User: How can a small helical binder grip a surface that mixes greasy side chains with small polar ones and positive charges? The target is an IS200/IS605 family transposase from Bacillota, possibly just one domain of it, and the starting design is a 73-residue minibinder.

Target: MSYRTNRHSCYDLEYHLVVVTKYRHPVINGAFKDRLTELTYRIFEENFQCYVNEVNTDKDHIHILFEAPPQVALSSLVCSYKTVTARLLRKEFAEYLAPFYWKPYLWSRSYFVCTVSERNHELITEYIRNQRNKEKG

Starting binder: DEEEEEKRKEGEEFFEELKAIAEEYLENRDKISLQEVMNRLARAQANREELLNYMPDEQLFEFLEFYRKVFKQ

A model of the two together, with the target as the first chain:
Amino acid sequence: MSYRTNRHSCYDLEYHLVVVTKYRHPVINGAFKDRLTELTYRIFEENFQCYVNEVNTDKDHIHILFEAPPQVALSSLVCSYKTVTARLLRKEFAEYLAPFYWKPYLWSRSYFVCTVSERNHELITEYIRNQRNKEKG
Amino acid sequence: DEEEEEKRKEGEEFFEELKAIAEEYLENRDKISLQEVMNRLARAQANREELLNYMPDEQLFEFLEFYRKVFKQ
């Protein structure tokens, strides 16, 4: 297992994000679930340059395990994700969502995010070694 | 309705603020770091998240595109 890089940093910043449907309505099923999953990968990976390791859904919430560069502000990522997915899914699945939401809702206001890393010691050591090699080479 | 129209106007003004931040970075990448533009975007959004809901579709999708452009450039 190795850390990731971009032009400005080496990192291993892994997070678990949970977002819950407004009122916990069980809407994440079928075609809706498939489209939500597709949008999750697109927004995280294409727009915010994250690496999505796992997406798991239940009928009323989505769990996303992802790695993000240190330049990403998590609050901006989550806010953009919730707003864009709500706008697109409400438009594309309007009839499906109508019995559940009488106002333009999809997600609860809150979200849960935490870090996941168990091997920071090994990665720090590898990074230091690589800096020495660059000096000699 | 008058209150709704004010929120829509605020959403459009918010979009222009975010656009200006992103465009300044894209035009001045040699002077503004990736971290700085991401910080500016985050600060502008702090406690104003609901204004994204009042942006027209075209502006919301363009706003999302700012992140892709900023990271790729």
């Amino acid at each position: 297992m190795s850390y990731r890089t971009n032009r400005h940093s080496c990192y291993d910043l892994e997070y678990h994000l949970v977002v819950v449907t407004k009122y916990r309505h069980p809407v994440i099923n079928g075609a809706f679930k498939d489209r939500l999953t597709e949008l999750t990968y697109r927004i995280f990976e294409e727009n915010f340059q994250c690496y999505v390791n796992e997406v798991n859904t239940d009928k009323d919430h989505i769990h996303i395990l992802f790695e993000a560069p240190p330049q990403v502000a998590l609050s901006s990522l989550v806010c953009s994700y919730k707003t864009v997915t709500a706008r697109l899914l409400r438009k594309e699945f309007a009839e499906y969502l109508a019995p559940f939401y009488w106002k333009p809702y999809l997600w609860s206001r809150s979200y849960f995010v935490c870090t996941v890393s168990e091997r920071n010691h090994e990665l720090i050591t590898e990074y230091i070694r690589n800096q020495r090699n660059k000096e000699k080479g | 309705d008058e209150e709704e129209e004010e929120k829509r106007k605020e959403g459009e003004e918010f979009f222009e603020e975010l656009k200006a931040i992103a465009e300044e970075y894209l035009e001045n990448r040699d002077k503004i770091s990736l971290q700085e533009v991401m910080n500016r975007l985050a600060r502008a959004q702090a406690n104003r998240e609901e204004l994204l809901n009042y942006m027209p579709d075209e502006q919301l999708f363009e706003f999302l595109e700012f992140y892709r452009k900023v990271f790729k450039q």

Reply: It has to cover the nonpolar patches without leaving polar groups buried and unpartnered. The site spans two target helices and neighbouring loops, which the binder meets mainly with its second, third and fourth helices. All structures and binding effects here are computed, not measured. Each variant is compared with the parent, the best design so far.

User: Binder Ala42, in helix 2, only grazes target Ala73 and Ser76. Would Ala42 to Leu disrupt binding?

Reply: Yes, predicted binding is severely disrupted, and no reliable complex emerges. There is probably too little room here for leucine.

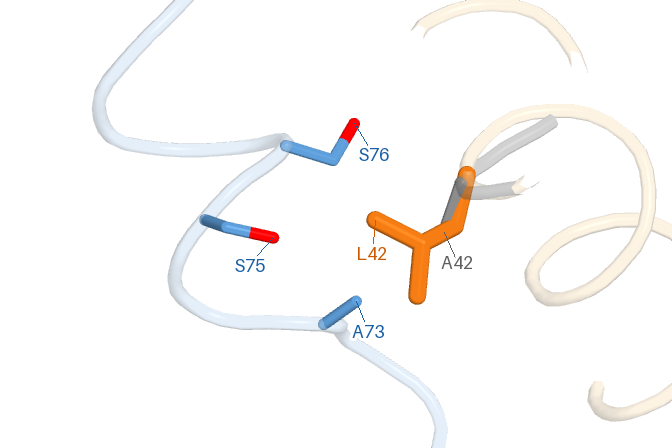
Ala42 to Leu near target Ala73, Ser75 and Ser76, with the old side chain gray, the new one orange and target residues blue. Throughout, dashed lines are the polar contacts of just the one model drawn; the text counts only contacts that most of the models share.

User: Binder Glu49, in helix 3, rests against target Cys79. Can Glu49 to Asn be regarded as beneficial?

Reply: No, it is predicted to be inconsequential, so the parent stays. Asparagine still touches Cys79, suggesting that this contact needs neither glutamate's charge nor its length.

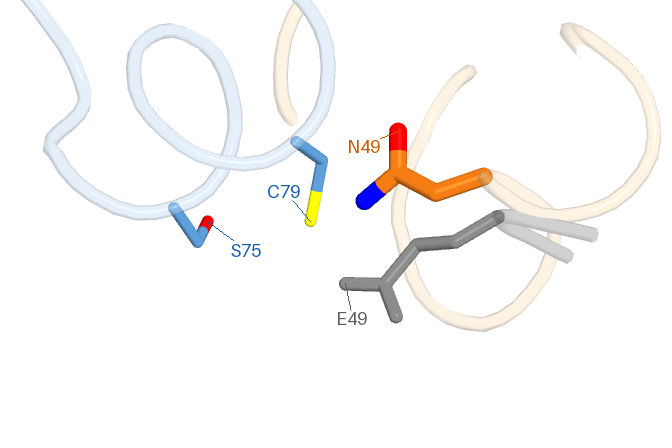
Glu49 to Asn beside target Ser75 and Cys79.

User: Binder Tyr67, in helix 4, lies against target Phe48. Does the Tyr67 to Gln variant outperform the parent?

Reply: No, it falls far short in the prediction, with no dependable binding pose. A flexible amide is likely a poor substitute for a broad aromatic face against Phe48.

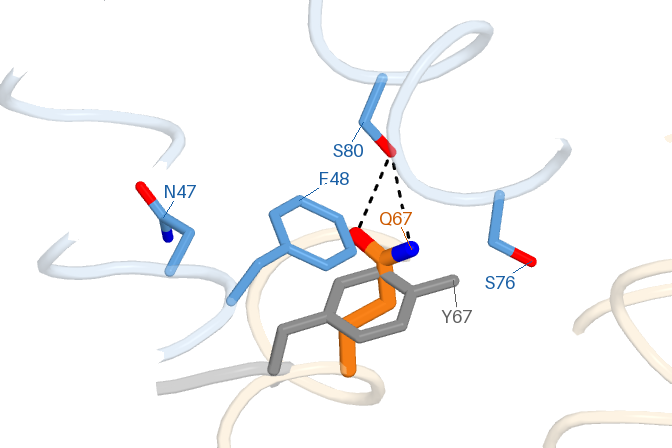
Tyr67 to Gln with target Asn47, Phe48, Ser76 and Ser80.

User: Binder Phe71, near the end of helix 4, contacts target Phe48, Gln49, Pro69 and Val72. Is Phe71 to Leu harmful or helpful?

Reply: Helpful, by the prediction, and this variant becomes the parent. Leucine gives up Pro69 but keeps the other partners, while binder Leu34 gains target His8 and binder Met38 gains target Val72. A smaller hydrophobic side chain may let helix 2 settle closer.

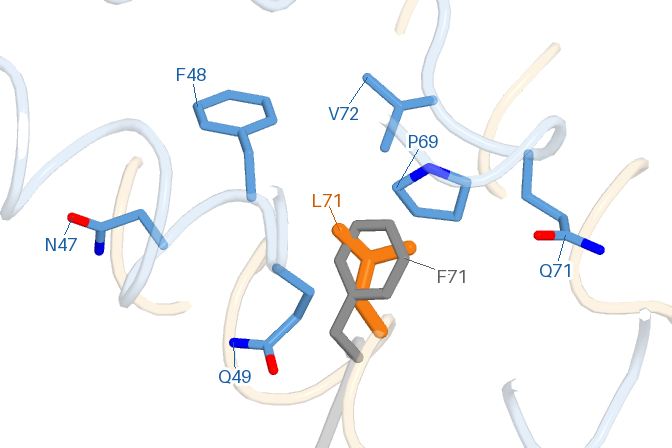
Phe71 to Leu among target Asn47, Phe48, Gln49, Pro69, Gln71 and Val72.

User: Binder Leu60, in helix 4, sits against target Thr83, Val84 and Arg87. Is Leu60 to Ile bad news for binding?

Reply: Yes, predicted binding weakens, and leucine stays. Isoleucine keeps Val84 and Arg87 but loses Thr83, although binder Phe63 picks up target Ser80. The two residues are isomers, so shape is the likely issue: isoleucine branches nearer the backbone.

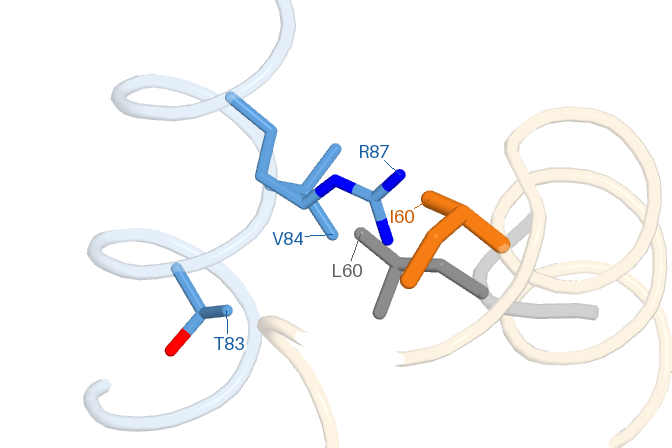
Leu60 to Ile against target Thr83, Val84 and Arg87.

User: Binder Gln45, in helix 2, makes only faint contact with target Ser76 and Ser80. Would Gln45 to Leu disrupt binding?

Reply: No, it greatly enhances predicted binding and is carried forward. Leucine nestles against target Ser76 and Cys79, and binder Leu64 registers contact with target Ile43. Cysteine is fairly nonpolar, so leucine probably covers this patch better than a water-loving amide does.

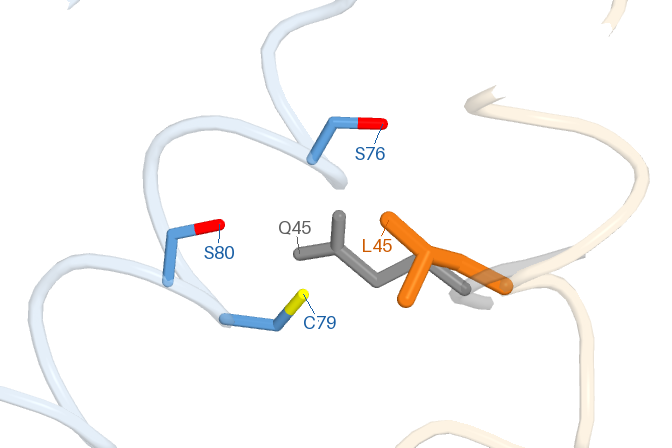
Gln45 to Leu facing target Ser76, Cys79 and Ser80.

User: Binder Leu52, in helix 3, leans on target Thr83 and has a backbone hydrogen bond to target Arg87. Can Leu52 to Ser be regarded as beneficial?

Reply: No, it is predicted to be highly detrimental, leaving no credible docked arrangement. Small, polar serine presumably cannot supply the nonpolar cover that leucine gives Thr83.

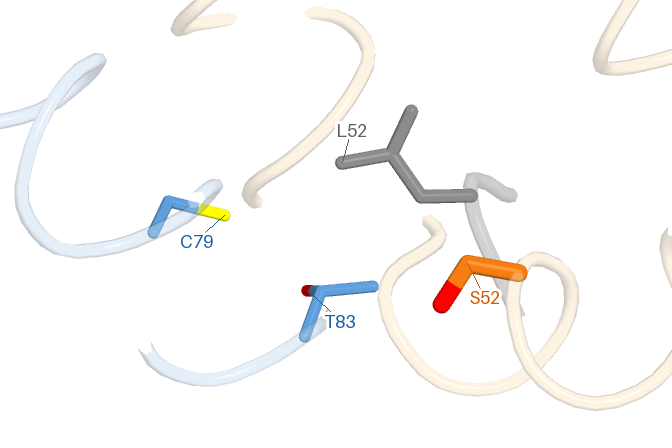
Leu52 to Ser near target Cys79 and Thr83.

User: Binder Met38, in helix 2, touches the target loop at Gln71 and Val72. Does the Met38 to Asn variant outperform the parent?

Reply: No, it underperforms in the model and is dropped. Asparagine keeps target Gln71 but loses Val72, probably because it lacks methionine's long, greasy reach.

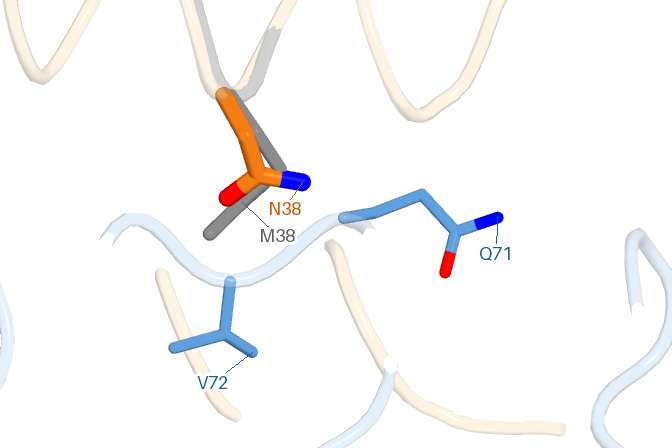
Met38 to Asn beside target Gln71 and Val72.

User: Back at binder Leu52, with its contacts to target Thr83 and Arg87, is Leu52 to Gln harmful or helpful?

Reply: Very harmful to the predicted complex. Glutamine preserves both the Thr83 contact and the backbone bond. However, binder Leu34 loses target His8 and binder Phe61 loses target Val84, while binder Lys72 gains target Gln49. Taken with serine, this suggests that the position needs hydrophobic character as well as size.

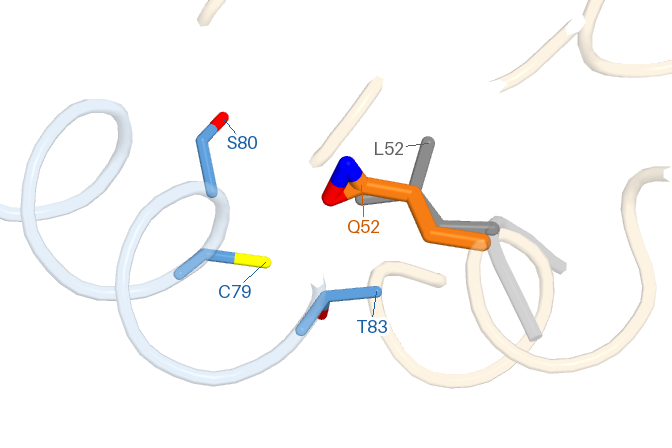
Leu52 to Gln with target Cys79, Ser80 and Thr83.

User: Binder Leu71 now contacts target Phe48, Gln49 and Val72. Is Leu71 to His bad news?

Reply: Yes, very bad news for predicted binding. Histidine keeps target Gln49 and hydrogen-bonds to target Gln71, but abandons Phe48 and Val72. Binder Leu34 also loses target His8, and binder Arg68 loses target Glu46. The new bond apparently cannot repay the lost hydrophobic packing.

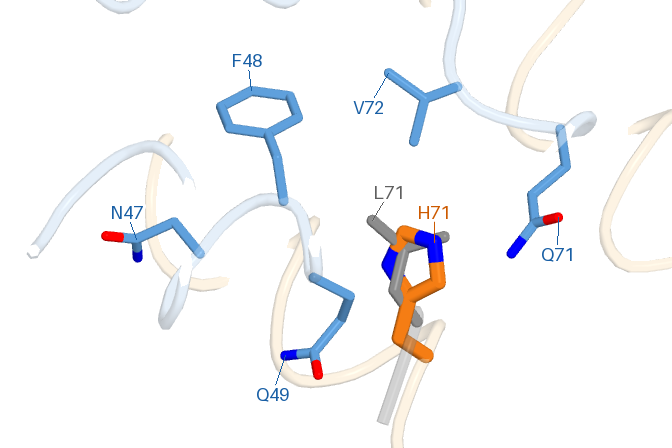
Leu71 to His among target Asn47, Phe48, Gln49, Gln71 and Val72.

User: Binder Leu64, in helix 4, meets target Ile43, Asn47, Phe48 and Val84, with a backbone hydrogen bond to Asn47. Would Leu64 to His disrupt binding?

Reply: No, predicted binding looks undisturbed, and the parent stays. Histidine loses Phe48 but hydrogen-bonds to target Asn47 and Ser80. Binder Phe61 gains target Arg87 and binder Tyr67 gains target Ser76, while binder Leu34 and Leu60 lose target His8 and Val84, respectively. Polar partners at this pocket's edge may offset the lost packing.

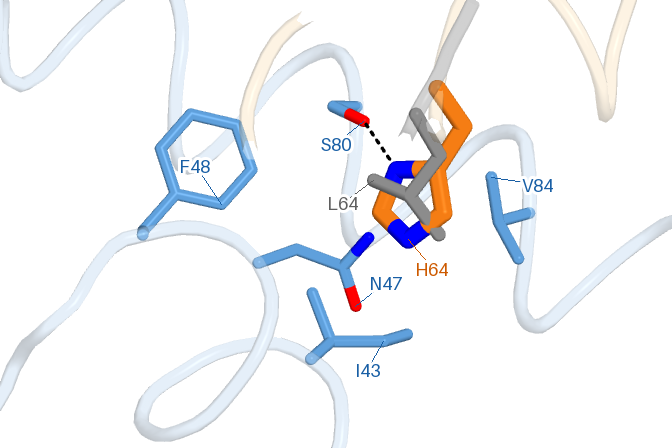
Leu64 to His amid target Ile43, Asn47, Phe48, Ser80 and Val84.

User: Binder Asp57, in helix 4, forms salt bridges with target Arg87 and Lys91. Can Asp57 to Ala be regarded as beneficial?

Reply: No, the predicted effect is severely detrimental, and the binder has no convincing placement. Alanine cannot pair with either positive charge, so an electrostatic anchor is probably lost.

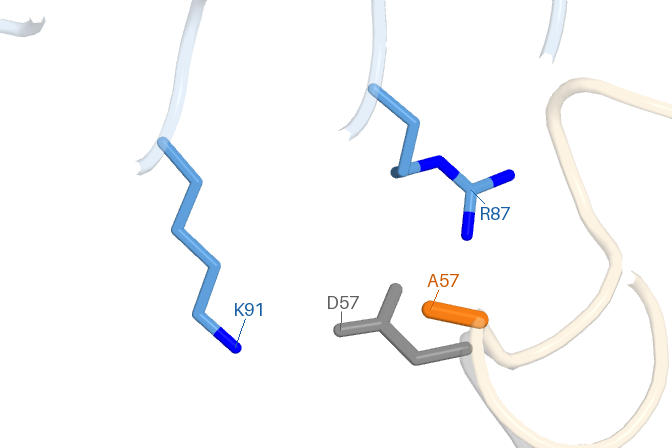
Asp57 to Ala, laid onto the parent's pose, with target Arg87 and Lys91.

User: Binder Gln35, in helix 2, touches target Gln71. Does the Gln35 to Arg variant outperform the parent?

Reply: Yes, it does in the prediction, and it becomes the new parent. Arginine still touches target Gln71, no new salt bridge appears, and binder Leu34 loses target His8. The contacts do not explain the gain.

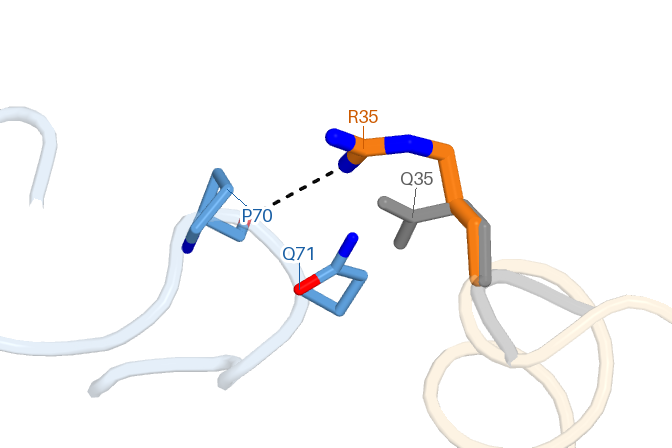
Gln35 to Arg beside target Pro70 and Gln71.

User: Binder Leu45 covers target Ser76 and Cys79. Is Leu45 to Glu harmful or helpful?

Reply: Strongly harmful, as modelled. Glutamate hydrogen-bonds to Ser76 but leaves Cys79, and binder Leu52 loses target Thr83. Binder Leu64 gains target Phe48 and binder Gln73 hydrogen-bonds to target Arg7, without rescuing it. Partly burying a charge is likely costly, consistent with leucine also beating polar glutamine here.

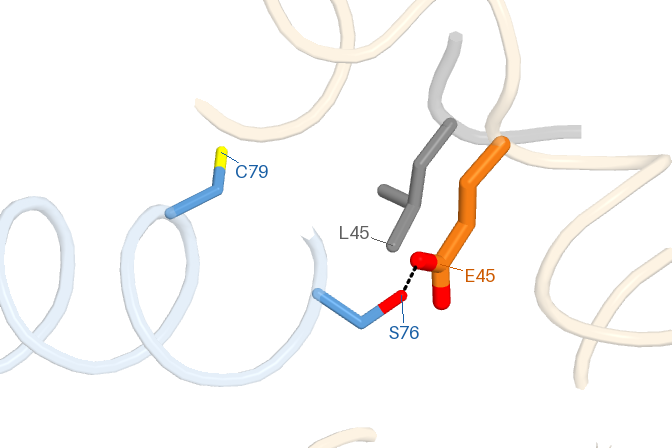
Leu45 to Glu facing target Ser76 and Cys79.

User: In the current parent, binder Leu64 contacts target Ile43, Asn47 and Val84 and keeps its backbone bond to Asn47. Is Leu64 to Ile bad news?

Reply: Neither good nor bad for predicted binding, so leucine remains. Isoleucine retains those interactions and adds target Phe48. This pocket seems more tolerant of altered branching than the one around binder Leu60.

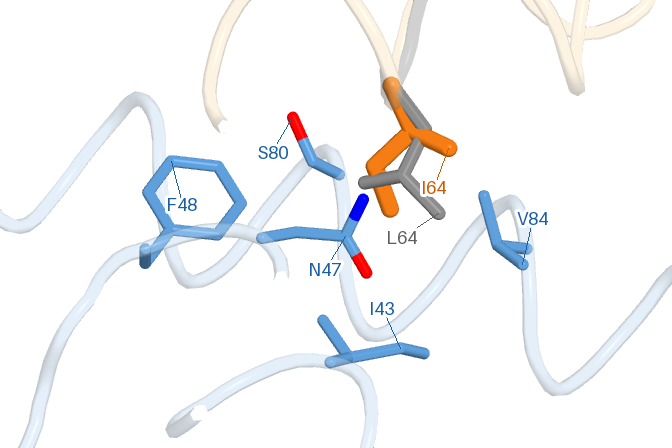
Leu64 to Ile amid target Ile43, Asn47, Phe48, Ser80 and Val84.

User: Starting from that same leucine and its contacts, would Leu64 to Phe disrupt binding?

Reply: Yes, predicted binding suffers badly. Phenylalanine adds target Phe48 and Ser80, but the backbone bond to Asn47 disappears. Binder Phe61 and Tyr67 gain target Arg87 and Ser76, whereas binder Met38, Leu45 and Leu60 lose target Val72, Cys79 and Val84, respectively. Since leucine, isoleucine and histidine all fit, the larger ring may prop the surfaces apart, without histidine's compensating hydrogen bonds.

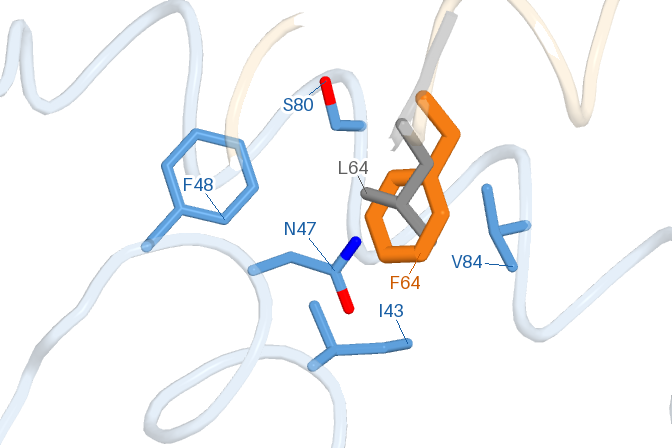
Leu64 to Phe amid target Ile43, Asn47, Phe48, Ser80 and Val84.

User: Returning to binder Leu71, against target Phe48, Gln49 and Val72, can Leu71 to Pro be regarded as beneficial?

Reply: No, it is predicted to be deeply detrimental, and no trustworthy complex forms. Proline lacks leucine's reach and has no backbone NH, so it probably sacrifices packing and distorts the end of helix 4.

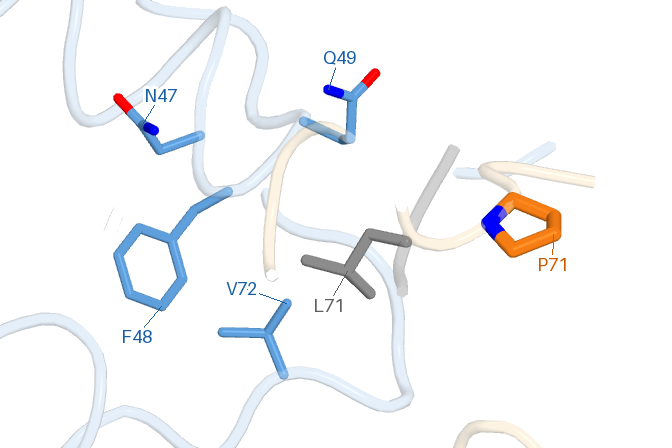
Leu71 to Pro, laid onto the parent's pose, with target Asn47, Phe48, Gln49 and Val72.

User: Binder Arg35 rests on target Gln71. Does the Arg35 to Pro variant outperform the parent?

Reply: No, its predicted binding is far poorer. Proline still touches target Gln71, but binder Met38 loses target Val72. Unlike glutamine and arginine, proline suits helices poorly, and it may shift helix 2 against the target loop.

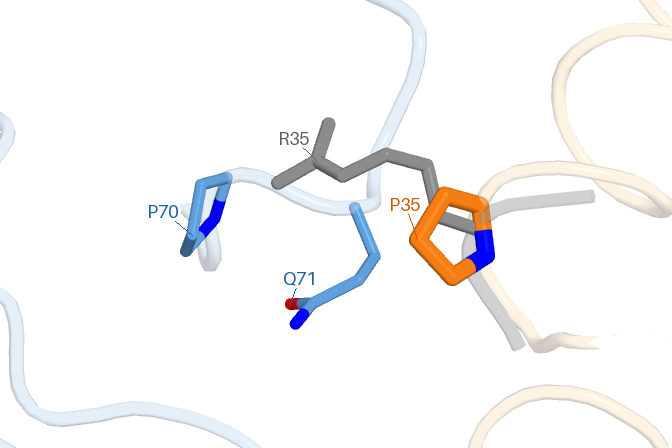
Arg35 to Pro beside target Pro70 and Gln71.

User: Which design comes out best overall?

Reply: The one carrying Gln35 to Arg, Gln45 to Leu and Phe71 to Leu. It is predicted to bind far better than the starting design, with a confidently modelled interface.

Best binder: DEEEEEKRKEGEEFFEELKAIAEEYLENRDKISLREVMNRLARALANREELLNYMPDEQLFEFLEFYRKVLKQ

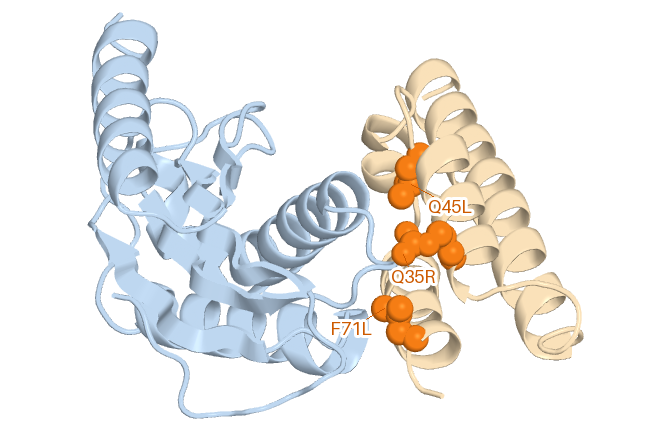
The whole final complex, with the target pale blue, the binder pale orange and the side chains that differ from the start as orange spheres.

User: What does this target want from a binder?

Reply: The predictions favor well-fitted hydrophobic side chains anchored by a charge pair. On the binder, that means Leu45 over target Ser76 and Cys79, Leu52 on target Thr83, and Leu60 against target Thr83, Val84 and Arg87. Binder Asp57 supplies the negative charge for target Arg87 and Lys91.

Around target Phe48 and Val72, they favor the binder's aromatic Tyr67, aliphatic Leu71 and long, nonpolar Met38. Arginine is preferred at binder position 35, for unclear reasons. Binder position 49 accepts glutamate or asparagine, and position 64 takes leucine, isoleucine or histidine.

In the binder, the predictions argue against extra bulk at 42, phenylalanine at 64, isoleucine at 60, removing the charge at 57, and proline at 35 or 71. They also disfavor polar replacements at 38, 45, 52, 67 and 71, even where these bring a new hydrogen bond.